Designing a minibinder against rRNA adenine N(6)-methyltransferase

The site considered here on rRNA adenine N(6)-methyltransferase mixes oily side chains with charged and polar groups across strands, helices and loops. Covering an oily surface is favorable, but a polar group stripped of its water needs a new partner. A small binder must balance these demands while holding its own fold.

The target sequence is: MCFMVQREVADRLTAECGTRKYGRLTVNVAMTMQVEAVFDVPPTAFSPPPEVQSSMIYMQPKQLEEPDTVTAFAFSELVRLAFGNRRKTLKNSLAGLIDETNFLETGIDANLRAQNLSPENYMRLAHNSVLHNPRAREIFSNIR

The starting binder, 64 residues long, is: QRVLPIVVETKDPEKDLEFLGRLRRALEEEGFRVVFVFEPAVTGDPEYVRRAAEVYQEGRREFR

Predicted complex (target, then binder):
């Protein structure tokens, strides 16, 4: 499928890990969708010209193995908390849900910030938290 | 609430509904109100880009 969206939204959808536009939207989409920037639409293609640039993007579903419901919920909540304050380290932003054991077992650096962790590693962290926390389902249910 | 019109080129909108639903939910979590505007599919057609742009601008004026 092809989409025309505001450039700022296209940039967030296609952002690389570690960049300013890499955020919650980027991570949430990356696990279920393949996104590819195609081209920018110049303002001169419109009458009257808009103040906001547009981009054409290509998107298609990723047919990856889906996580179970508890892990999928854990992933969504970890991403939300991490990006809730990008200035914090993951250790601090995820405190109460992810502990030192989880970081050690996954090999993920707890001192990274939200934008420095790849979508795949957010999923690994979520999966580990559910496996090694016997109360994980209760904890994630009570967050809502 | 920020309104976000999105022009969609698809040949089979019924098969794409689940995908569009996932996209809408992800954008709504970011505070957008998504409005999908569907155009007949002509991938790579320069005239499609112009038509999609016109529809996109109309949608923005309606929901600003």
């Amino acid at each position: 499928m092809c989409f025309m969206v505001q450039r700022e939204v296209a940039d967030r959808l296609t952002a690389e890990c570690g960049t300013r536009k890499y955020g919650r939207l980027t991570v949430n989409v990356a696990m279920t969708m393949q996104v590819e920037a195609v081209f920018d639409v110049p303002p001169t293609a419109f009458s009257p010209p808009p103040e906001v640039q547009s981009s054409m993007i290509y998107m298609q579903p990723k047919q990856l193995e889906e996580p179970d419901t508890v892990t999928a919920f854990a992933f969504s909540e970890l991403v939300r908390l991490a990006f809730g304050n990008r200035r914090k380290t993951l250790k601090n932003s995820l405190a109460g849900l992810i502990d030192e054991t989880n970081f050690l077992e996954t090999g993920i650096d707890a001192n990274l910030r939200a934008q420095n962790l790849s979508p795949e590693n957010y999923m690994r962290l979520a999966h580990n938290s559910v496996l090694h926390n016997p109360r994980a389902r209760e904890i994630f249910s009570n967050i809502r | 609430q920020r309104v976000l019109p999105i022009v969609v080129e698809t040949k089979d909108p019924e098969k794409d509904l689940e995908f569009l639903g996932r996209l809408r939910r992800a954008l709504e979590e970011e505070g957008f109100r998504v409005v999908f505007v569907f155009e007949p599919a002509v991938t790579g057609d320069p005239e499609y880009v112009r038509r999609a742009a016109e529809v996109y601008q109309e949608g923005r004026r309606e929901f600003r």

All structures and outcomes here come from computed models of the interface, and none is measured. Each variant is made from the working design, meaning the best so far, and compared with it. Residues belong to the binder unless marked as the target's.

V49M lengthens a side chain in the second helix, and F36Y adds a hydroxyl in the second strand. The starting design cannot be placed reliably on the target, so its residues have no assignable contacts. Does this pair give the target a stronger partner? No, the prediction is for an equivalent one, and the pair is set aside. M49 rests against target F39 and M56, and Y36 grazes target F3, but these plausible contacts bring no clear advantage.

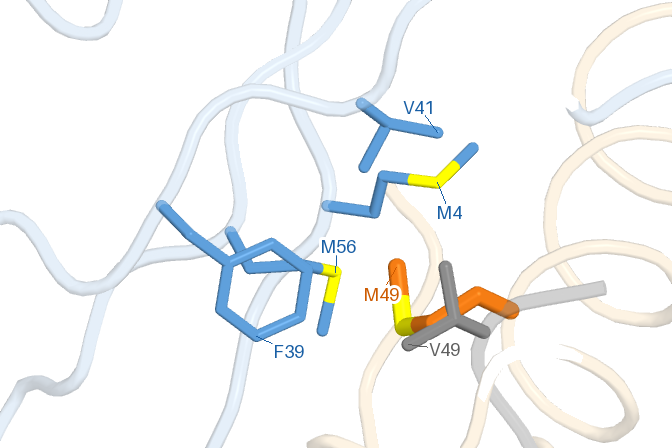
V49M near target M4, F39, V41 and M56, with the old side chain gray, the new one orange and target residues blue. Dashes in these pictures mark polar contacts in a single prediction; only those that persist from model to model count as bonds in the text.

V49T, again in the starting design, swaps one methyl group of valine for a hydroxyl. Is binding diminished? No, predicted binding is undiminished, though no better, and valine stays. The binder still has no dependable placement, so contacts cannot explain the result.

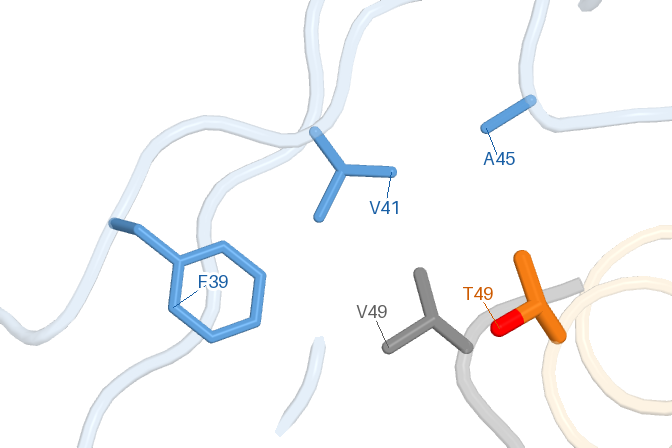
V49T beside target F39, V41 and A45.

Q57Y brings an aromatic ring to the second helix, while R60T removes a long, positive side chain. What is the net effect on binding? The models show none, and neither replacement is kept. The binder's position is as uncertain afterward as before.

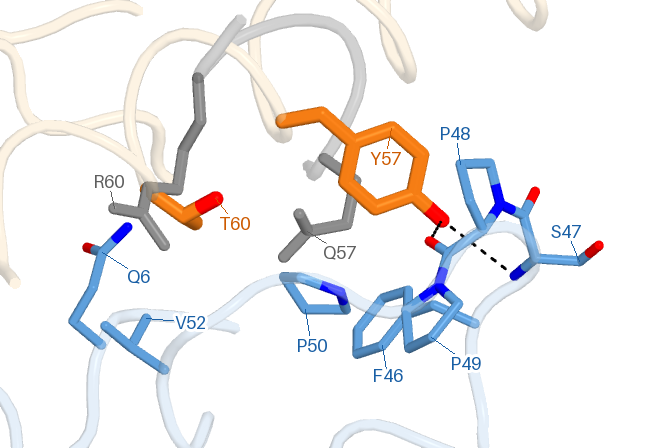
Q57Y and R60T near target Q6, F46, S47 and P48.

F19E trades a ring in the first helix for a carboxylate, and R60T accompanies it. Does binding survive intact? Yes, it is predicted to be about the same, so the starting design remains. E19 lies against target M33 and P61, while T60 finds no lasting partner. Those nonpolar neighbors offer a charge little compensation, which may limit the value of the contact.

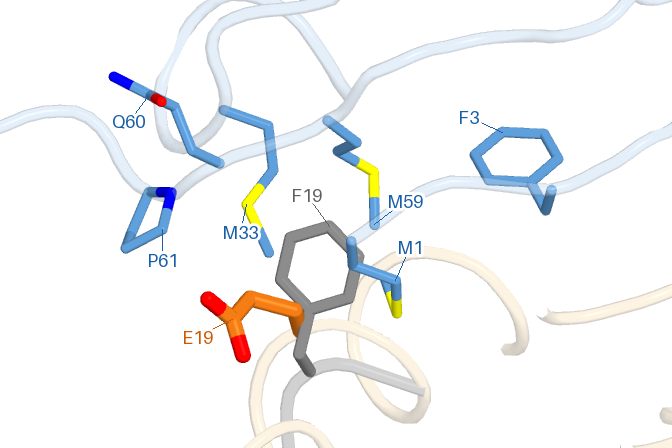
F19E near target M33, M59 and P61.

F19G removes that side chain altogether. In what direction, if any, does this move binding? Computed binding stays put, and the variant is not adopted. G19 only brushes target M33 and M59. Removing the ring is apparently insufficient by itself.

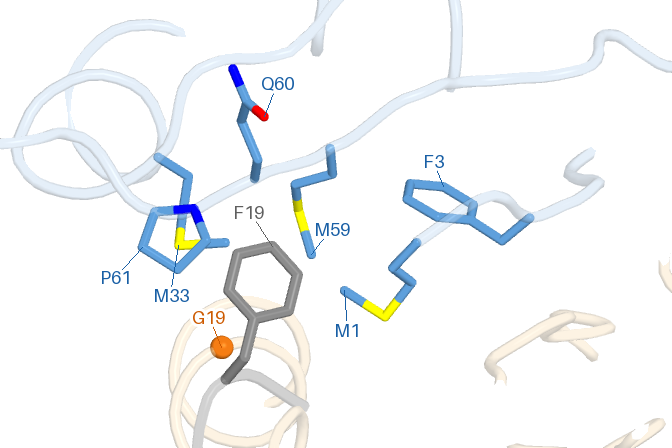
F19G near target M1, M33 and M59.

E29G and E30F remove adjacent negative charges from the first helix, where contacts are still undefined. Is the pair affinity-enhancing, affinity-reducing or affinity-neutral? It is predicted to be affinity-reducing and is discarded. No reliable arrangement emerges to show why, and the two replacements cannot be judged separately.

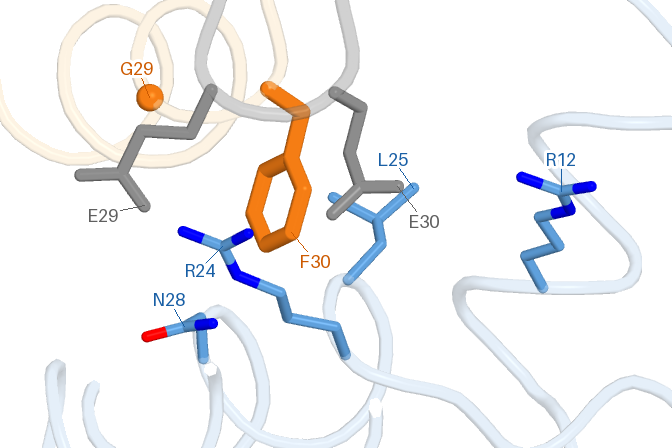
E29G and E30F near target R12, R24, L25 and N28.

F32W enlarges a ring in the second strand, and E54D shortens an acid in the second helix. Does the target get a stronger partner than the starting design? No, an equivalent one is predicted, and both are dropped. W32 meets target V9, a reasonable nonpolar pairing without evident benefit, and D54 makes no consistent contact.

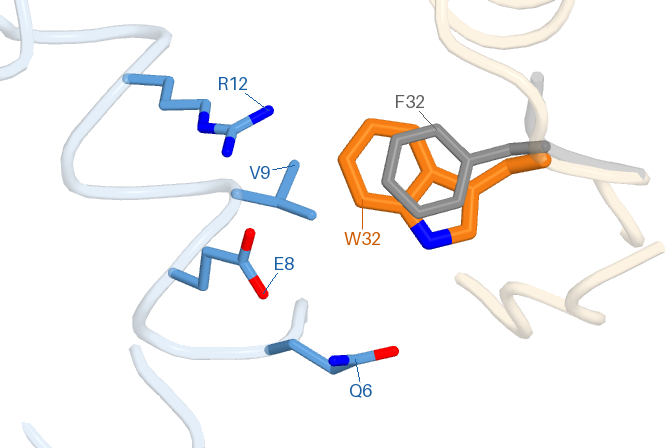
F32W near target Q6, E8, V9 and R12.

F19G returns alongside R22T, shrinking two residues about a turn apart in the first helix, neither with defined contacts. Is binding diminished? No, predicted binding is enhanced, and this becomes the working design. The binder now has a credible placement, with G19 lightly touching target M1, M33 and M59, and T22 skimming target N28, V29, T32 and M33. Since F19G alone changes little, R22T makes the difference, although it may need the glycine. Smaller residues probably let this helix approach the target.

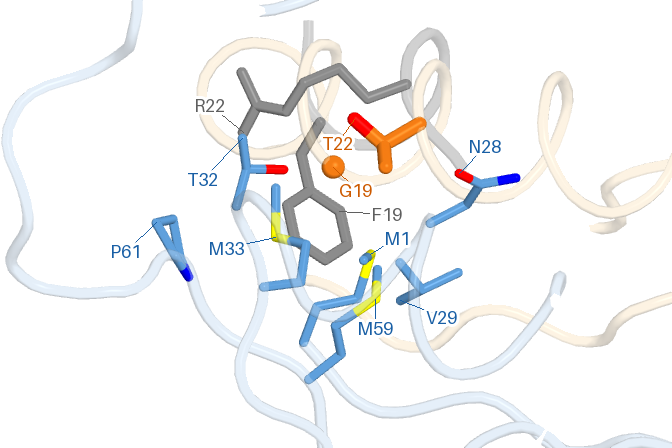
F19G and R22T near target M1, N28, V29, T32, M33 and M59.

V8W enlarges a first-strand residue that rests on target M1. G19V adds a branched side chain where glycine grazes target M1, M33 and M59. What is the net effect? A net loss in binding is predicted, so V8 and G19 stay. The binder loses its defined placement. Crowding near target M1 is a plausible cause, but either replacement could be responsible.

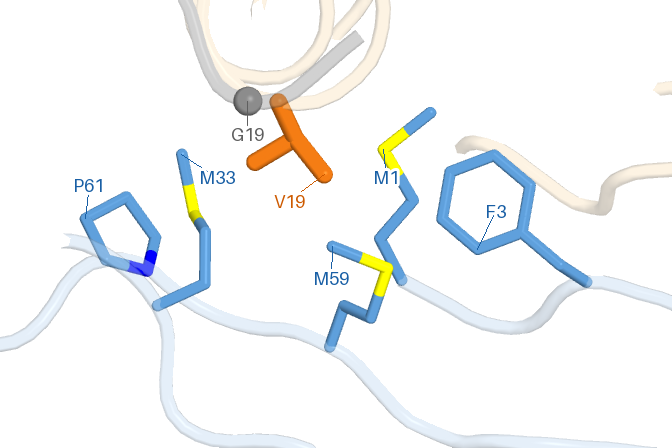
G19V near target M1, F3, M33 and M59.

E9V removes a charge from a first-strand residue whose backbone hydrogen-bonds to that of target C2. T43F alters a loop residue with no regular contact. Does binding survive intact? Yes, and it improves in the prediction, so both enter the working design. V9 keeps the backbone bond, and F43 finds no steady partner. Elsewhere, Y48, A52 and Q57 lose contacts with target M56, M4 and P48, respectively. The contacts do not explain the gain, though valine's preference for strands might steady the pairing.

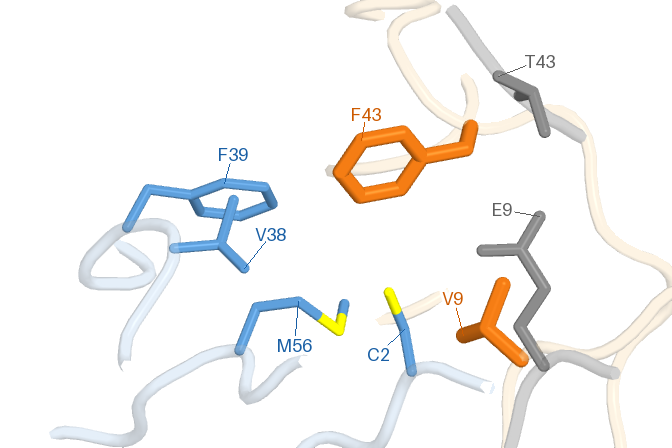
E9V and T43F near target C2, V38, F39 and M56.

F43M and Q57H replace two residues that currently have no consistent hold on the target. Which way, if either, does binding move? It is expected to stay put, and the working design is unchanged. M43 reaches target M4 and Y48 gains target F39, while H57 remains unengaged. Added nonpolar contact does not guarantee a better design.

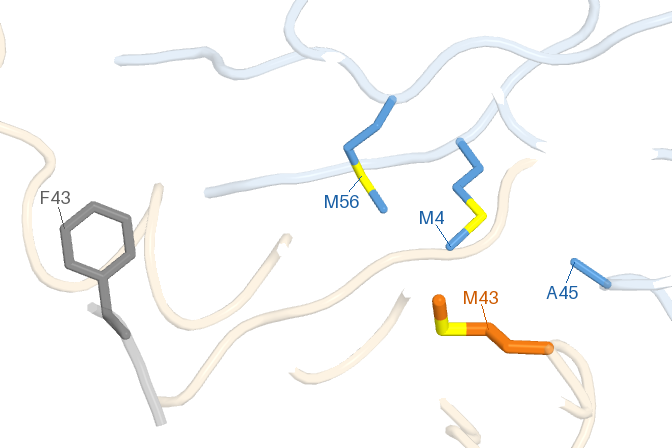
F43M near target M4, A45 and M56, with the old binder laid onto the new pose.

E30F replaces a glutamate that forms a salt bridge with target R12 and leans on target L25. Y56F removes the hydroxyl from a tyrosine with no stable contact at this stage. How should the pair be categorised? It is predicted to be strongly affinity-reducing and is rejected. The binder can no longer be placed with confidence. Losing the salt bridge is the likeliest cause, although Y56F may contribute.

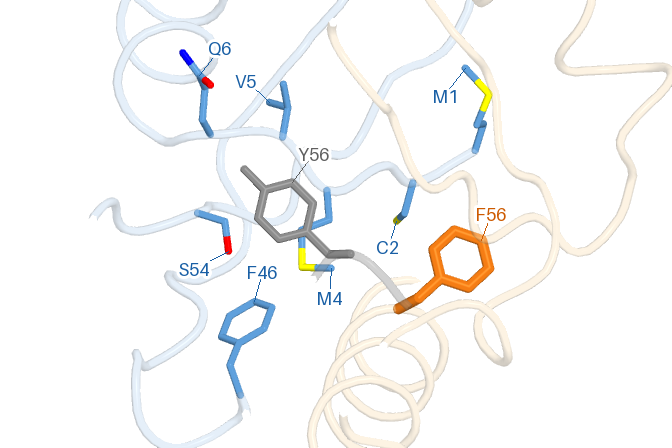
Y56F near target M4, V5, Q6, F46 and S54, with the variant laid onto the earlier design's pose.

T22H puts a ring where threonine sits against target M33. E30Q neutralises the glutamate that contacts target R12 and L25, while nearly preserving its shape. Does this make a stronger partner? No, a far weaker one is predicted, and T22 and E30 stay. Again no dependable complex forms in the models. Glutamine cannot make the salt bridge, and histidine may restore unwelcome bulk. Every variant that removes the charge of E30 fares worse, but each also carries another replacement.

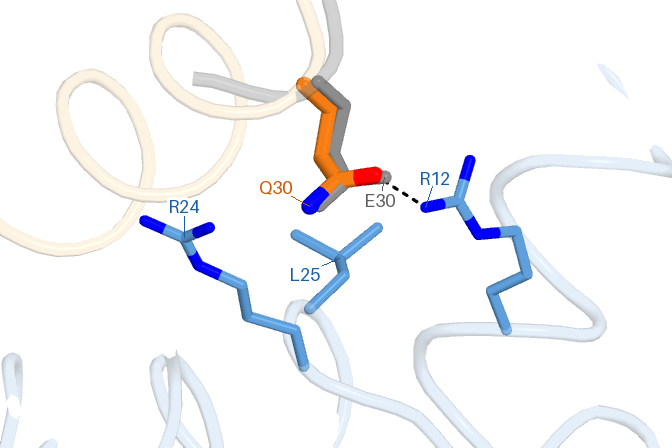
E30Q beside target R12, R24 and L25.

L20I moves the branch point of a first-helix side chain that contacts target M1. Is binding diminished? Yes, modelled binding is diminished, so leucine stays. I20 touches target M1 and F3, V8 and F36 also reach target F3, and E18 meets target M33. However, L4 loses target V5 and F32 loses target V9. Branching next to the backbone suits a helix less well, and it may shift the binder toward one end of the site at the other's expense.

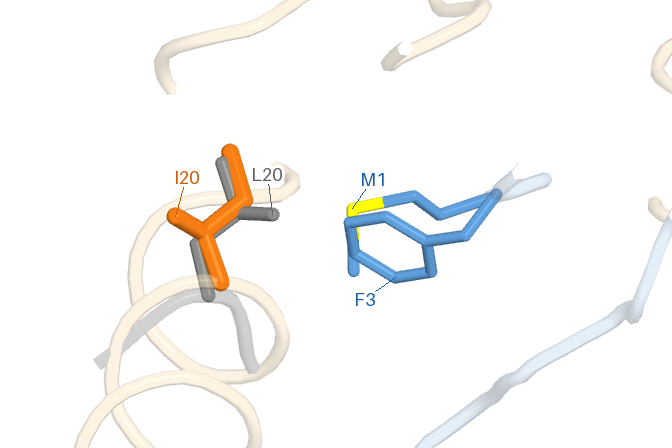
L20I beside target M1 and F3.

V9M lengthens the residue whose only contact is its backbone bond to target C2. V37Y enlarges a second-strand residue with no lasting target contact. What is the net effect? A net gain in binding is predicted, and both are carried forward. M9 keeps the bond and settles against target C2, F3 and M56, while Q57 regains a hydrogen bond to the backbone of target P48. Y37 stays unengaged. Methionine's nonpolar reach is the likelier explanation, though Y37 could act through the fold.

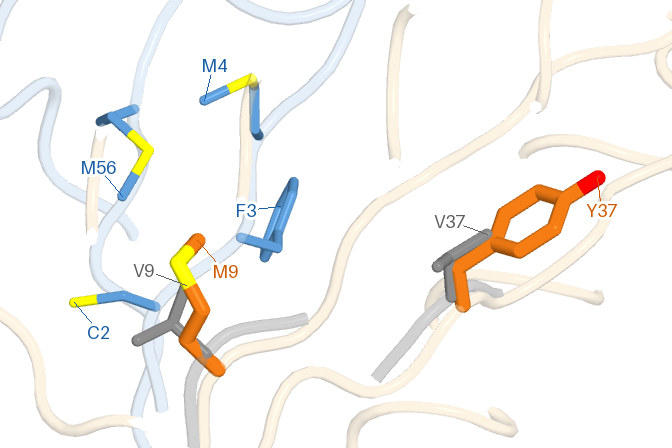
V9M and V37Y near target C2, F3, M4 and M56.

L4T shortens a first-strand leucine lying against target V5, Q6 and V9. Y56F alters a tyrosine that now contacts target M4, V5, F46 and S54 and hydrogen-bonds to the backbone of target Q6. Does binding survive intact? Yes, it is predicted to be intact but no better, so neither is kept. T4 hydrogen-bonds to target Q6, and F56 rests on target V5, Q6 and S54. L27 gains target V9, and A52 and A53 gain target M4, while L23 loses target M59 and Q57 loses target F46 and P48. These gains and losses may roughly cancel.

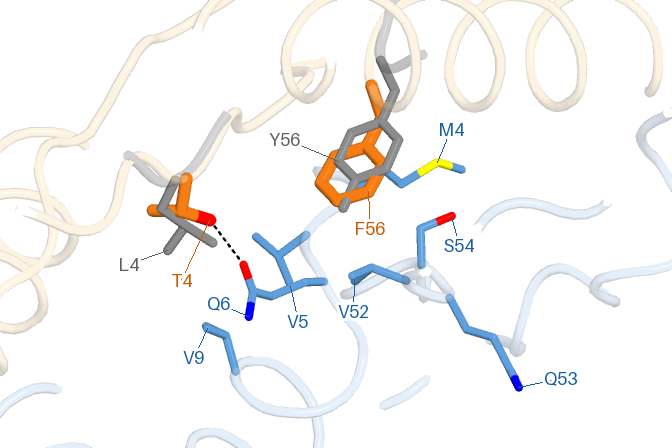
L4T and Y56F near target M4, V5, Q6, V9 and S54.

M9I changes the methionine touching target C2, F3 and M56, and V49I enlarges the valine on target F39. In what direction does binding move? In neither, by the prediction, and the working design stands. I9 keeps the backbone bond and contacts with target C2 and M56, giving up only target F3. I49 still meets target F39. Both positions seem to tolerate a similar nonpolar side chain.

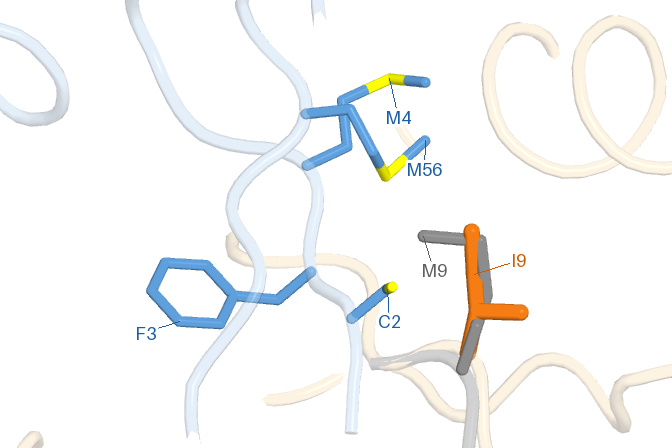
M9I beside target C2, F3, M4 and M56.

D16E adds one methylene to a first-helix acid resting on target M1. Does it enhance affinity, reduce it or leave it neutral? It is predicted to enhance affinity and joins the working design. E16 still contacts target M1. Farther away, Y48 regains target M56, A52 regains target M4, and Q57 hydrogen-bonds to the backbone of target S47, while M9 loses target F3. This lone replacement earns the credit, but its action may be indirect: glutamate favors helices more than aspartate does and could help seat the whole binder.

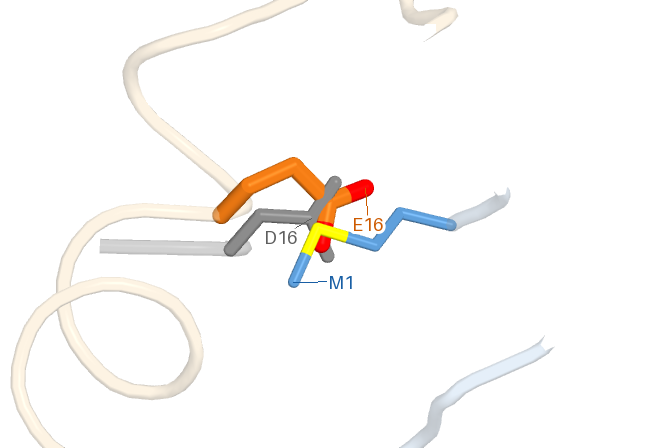
D16E beside target M1.

V8A trims a valine that lightly touches target M1, C2 and F3. M9V shortens the methionine lying against target C2 and M56. Does the target gain a stronger partner? No, a weaker one is predicted, and both are rejected. A8, L20 and F36 contact target F3, and V9 keeps its bond and packing with target C2 but misses target M56. L4, Y48 and A52 lose target V5, M56 and M4, respectively. Reaching target M56, as methionine and isoleucine do, may matter at position 9, although V8A could share the blame.

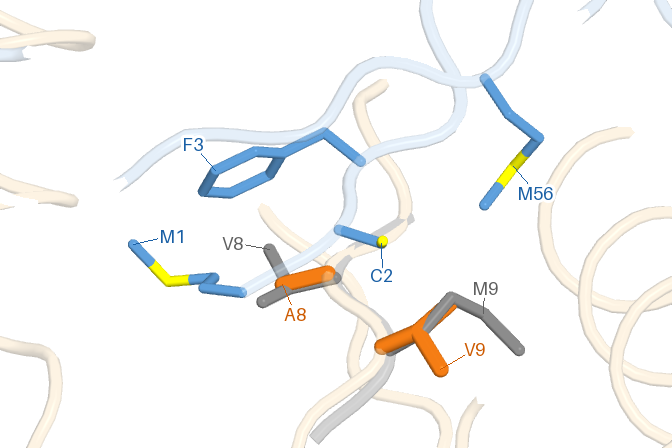
V8A and M9V near target M1, C2, F3 and M56.

The best design overall carries E9M, D16E, F19G, R22T, V37Y and T43F. It has a confidently modelled interface and is predicted to bind far better than the start.

Its sequence is: QRVLPIVVMTKDPEKELEGLGTLRRALEEEGFRVVFYFEPAVFGDPEYVRRAAEVYQEGRREFR

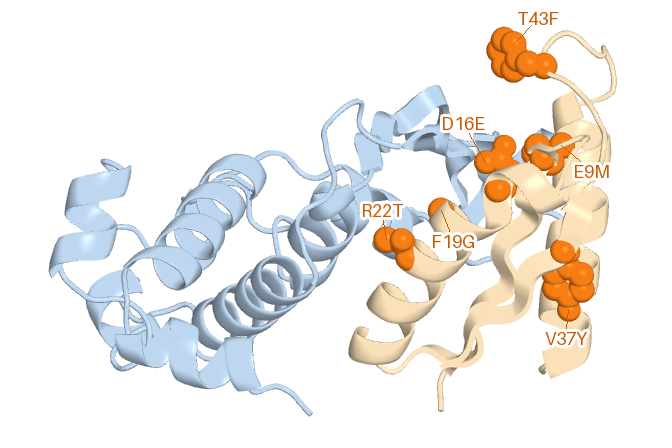
The whole final complex, with the target pale blue, the binder pale orange and side chains that differ from the start as orange spheres.

The predictions favor a binder that pairs its first strand with the target's, through backbone hydrogen bonds from V7 to target M4 and from M9 to target C2. Nonpolar side chains surround this pairing. L4, I6 and F32 together cover target F3, V5 and V9, and position 9 appears best filled by one that reaches target M56.

In the first helix, the predictions favor small residues at 19 and 22 near target M33, glutamate at 16, and leucine at 20. L23 covers target F3, L13 and M59, and L27 meets target L25. E29 and E30 supply negative charges for target R24 and R12, respectively. In the second helix, Y48, V49, A52, A53 and Y56 spread over the nonpolar surface around target M4, F39, F46 and M56, while Y56 and Q57 hydrogen-bond to the target's backbone. Several of these positions are supported only by their modelled contacts.

The predictions argue against isoleucine at 20. Less directly, because the replacements come in pairs, they also argue against adding bulk at 19 or 22, making position 8 much larger or smaller, and removing the negative charge at 30.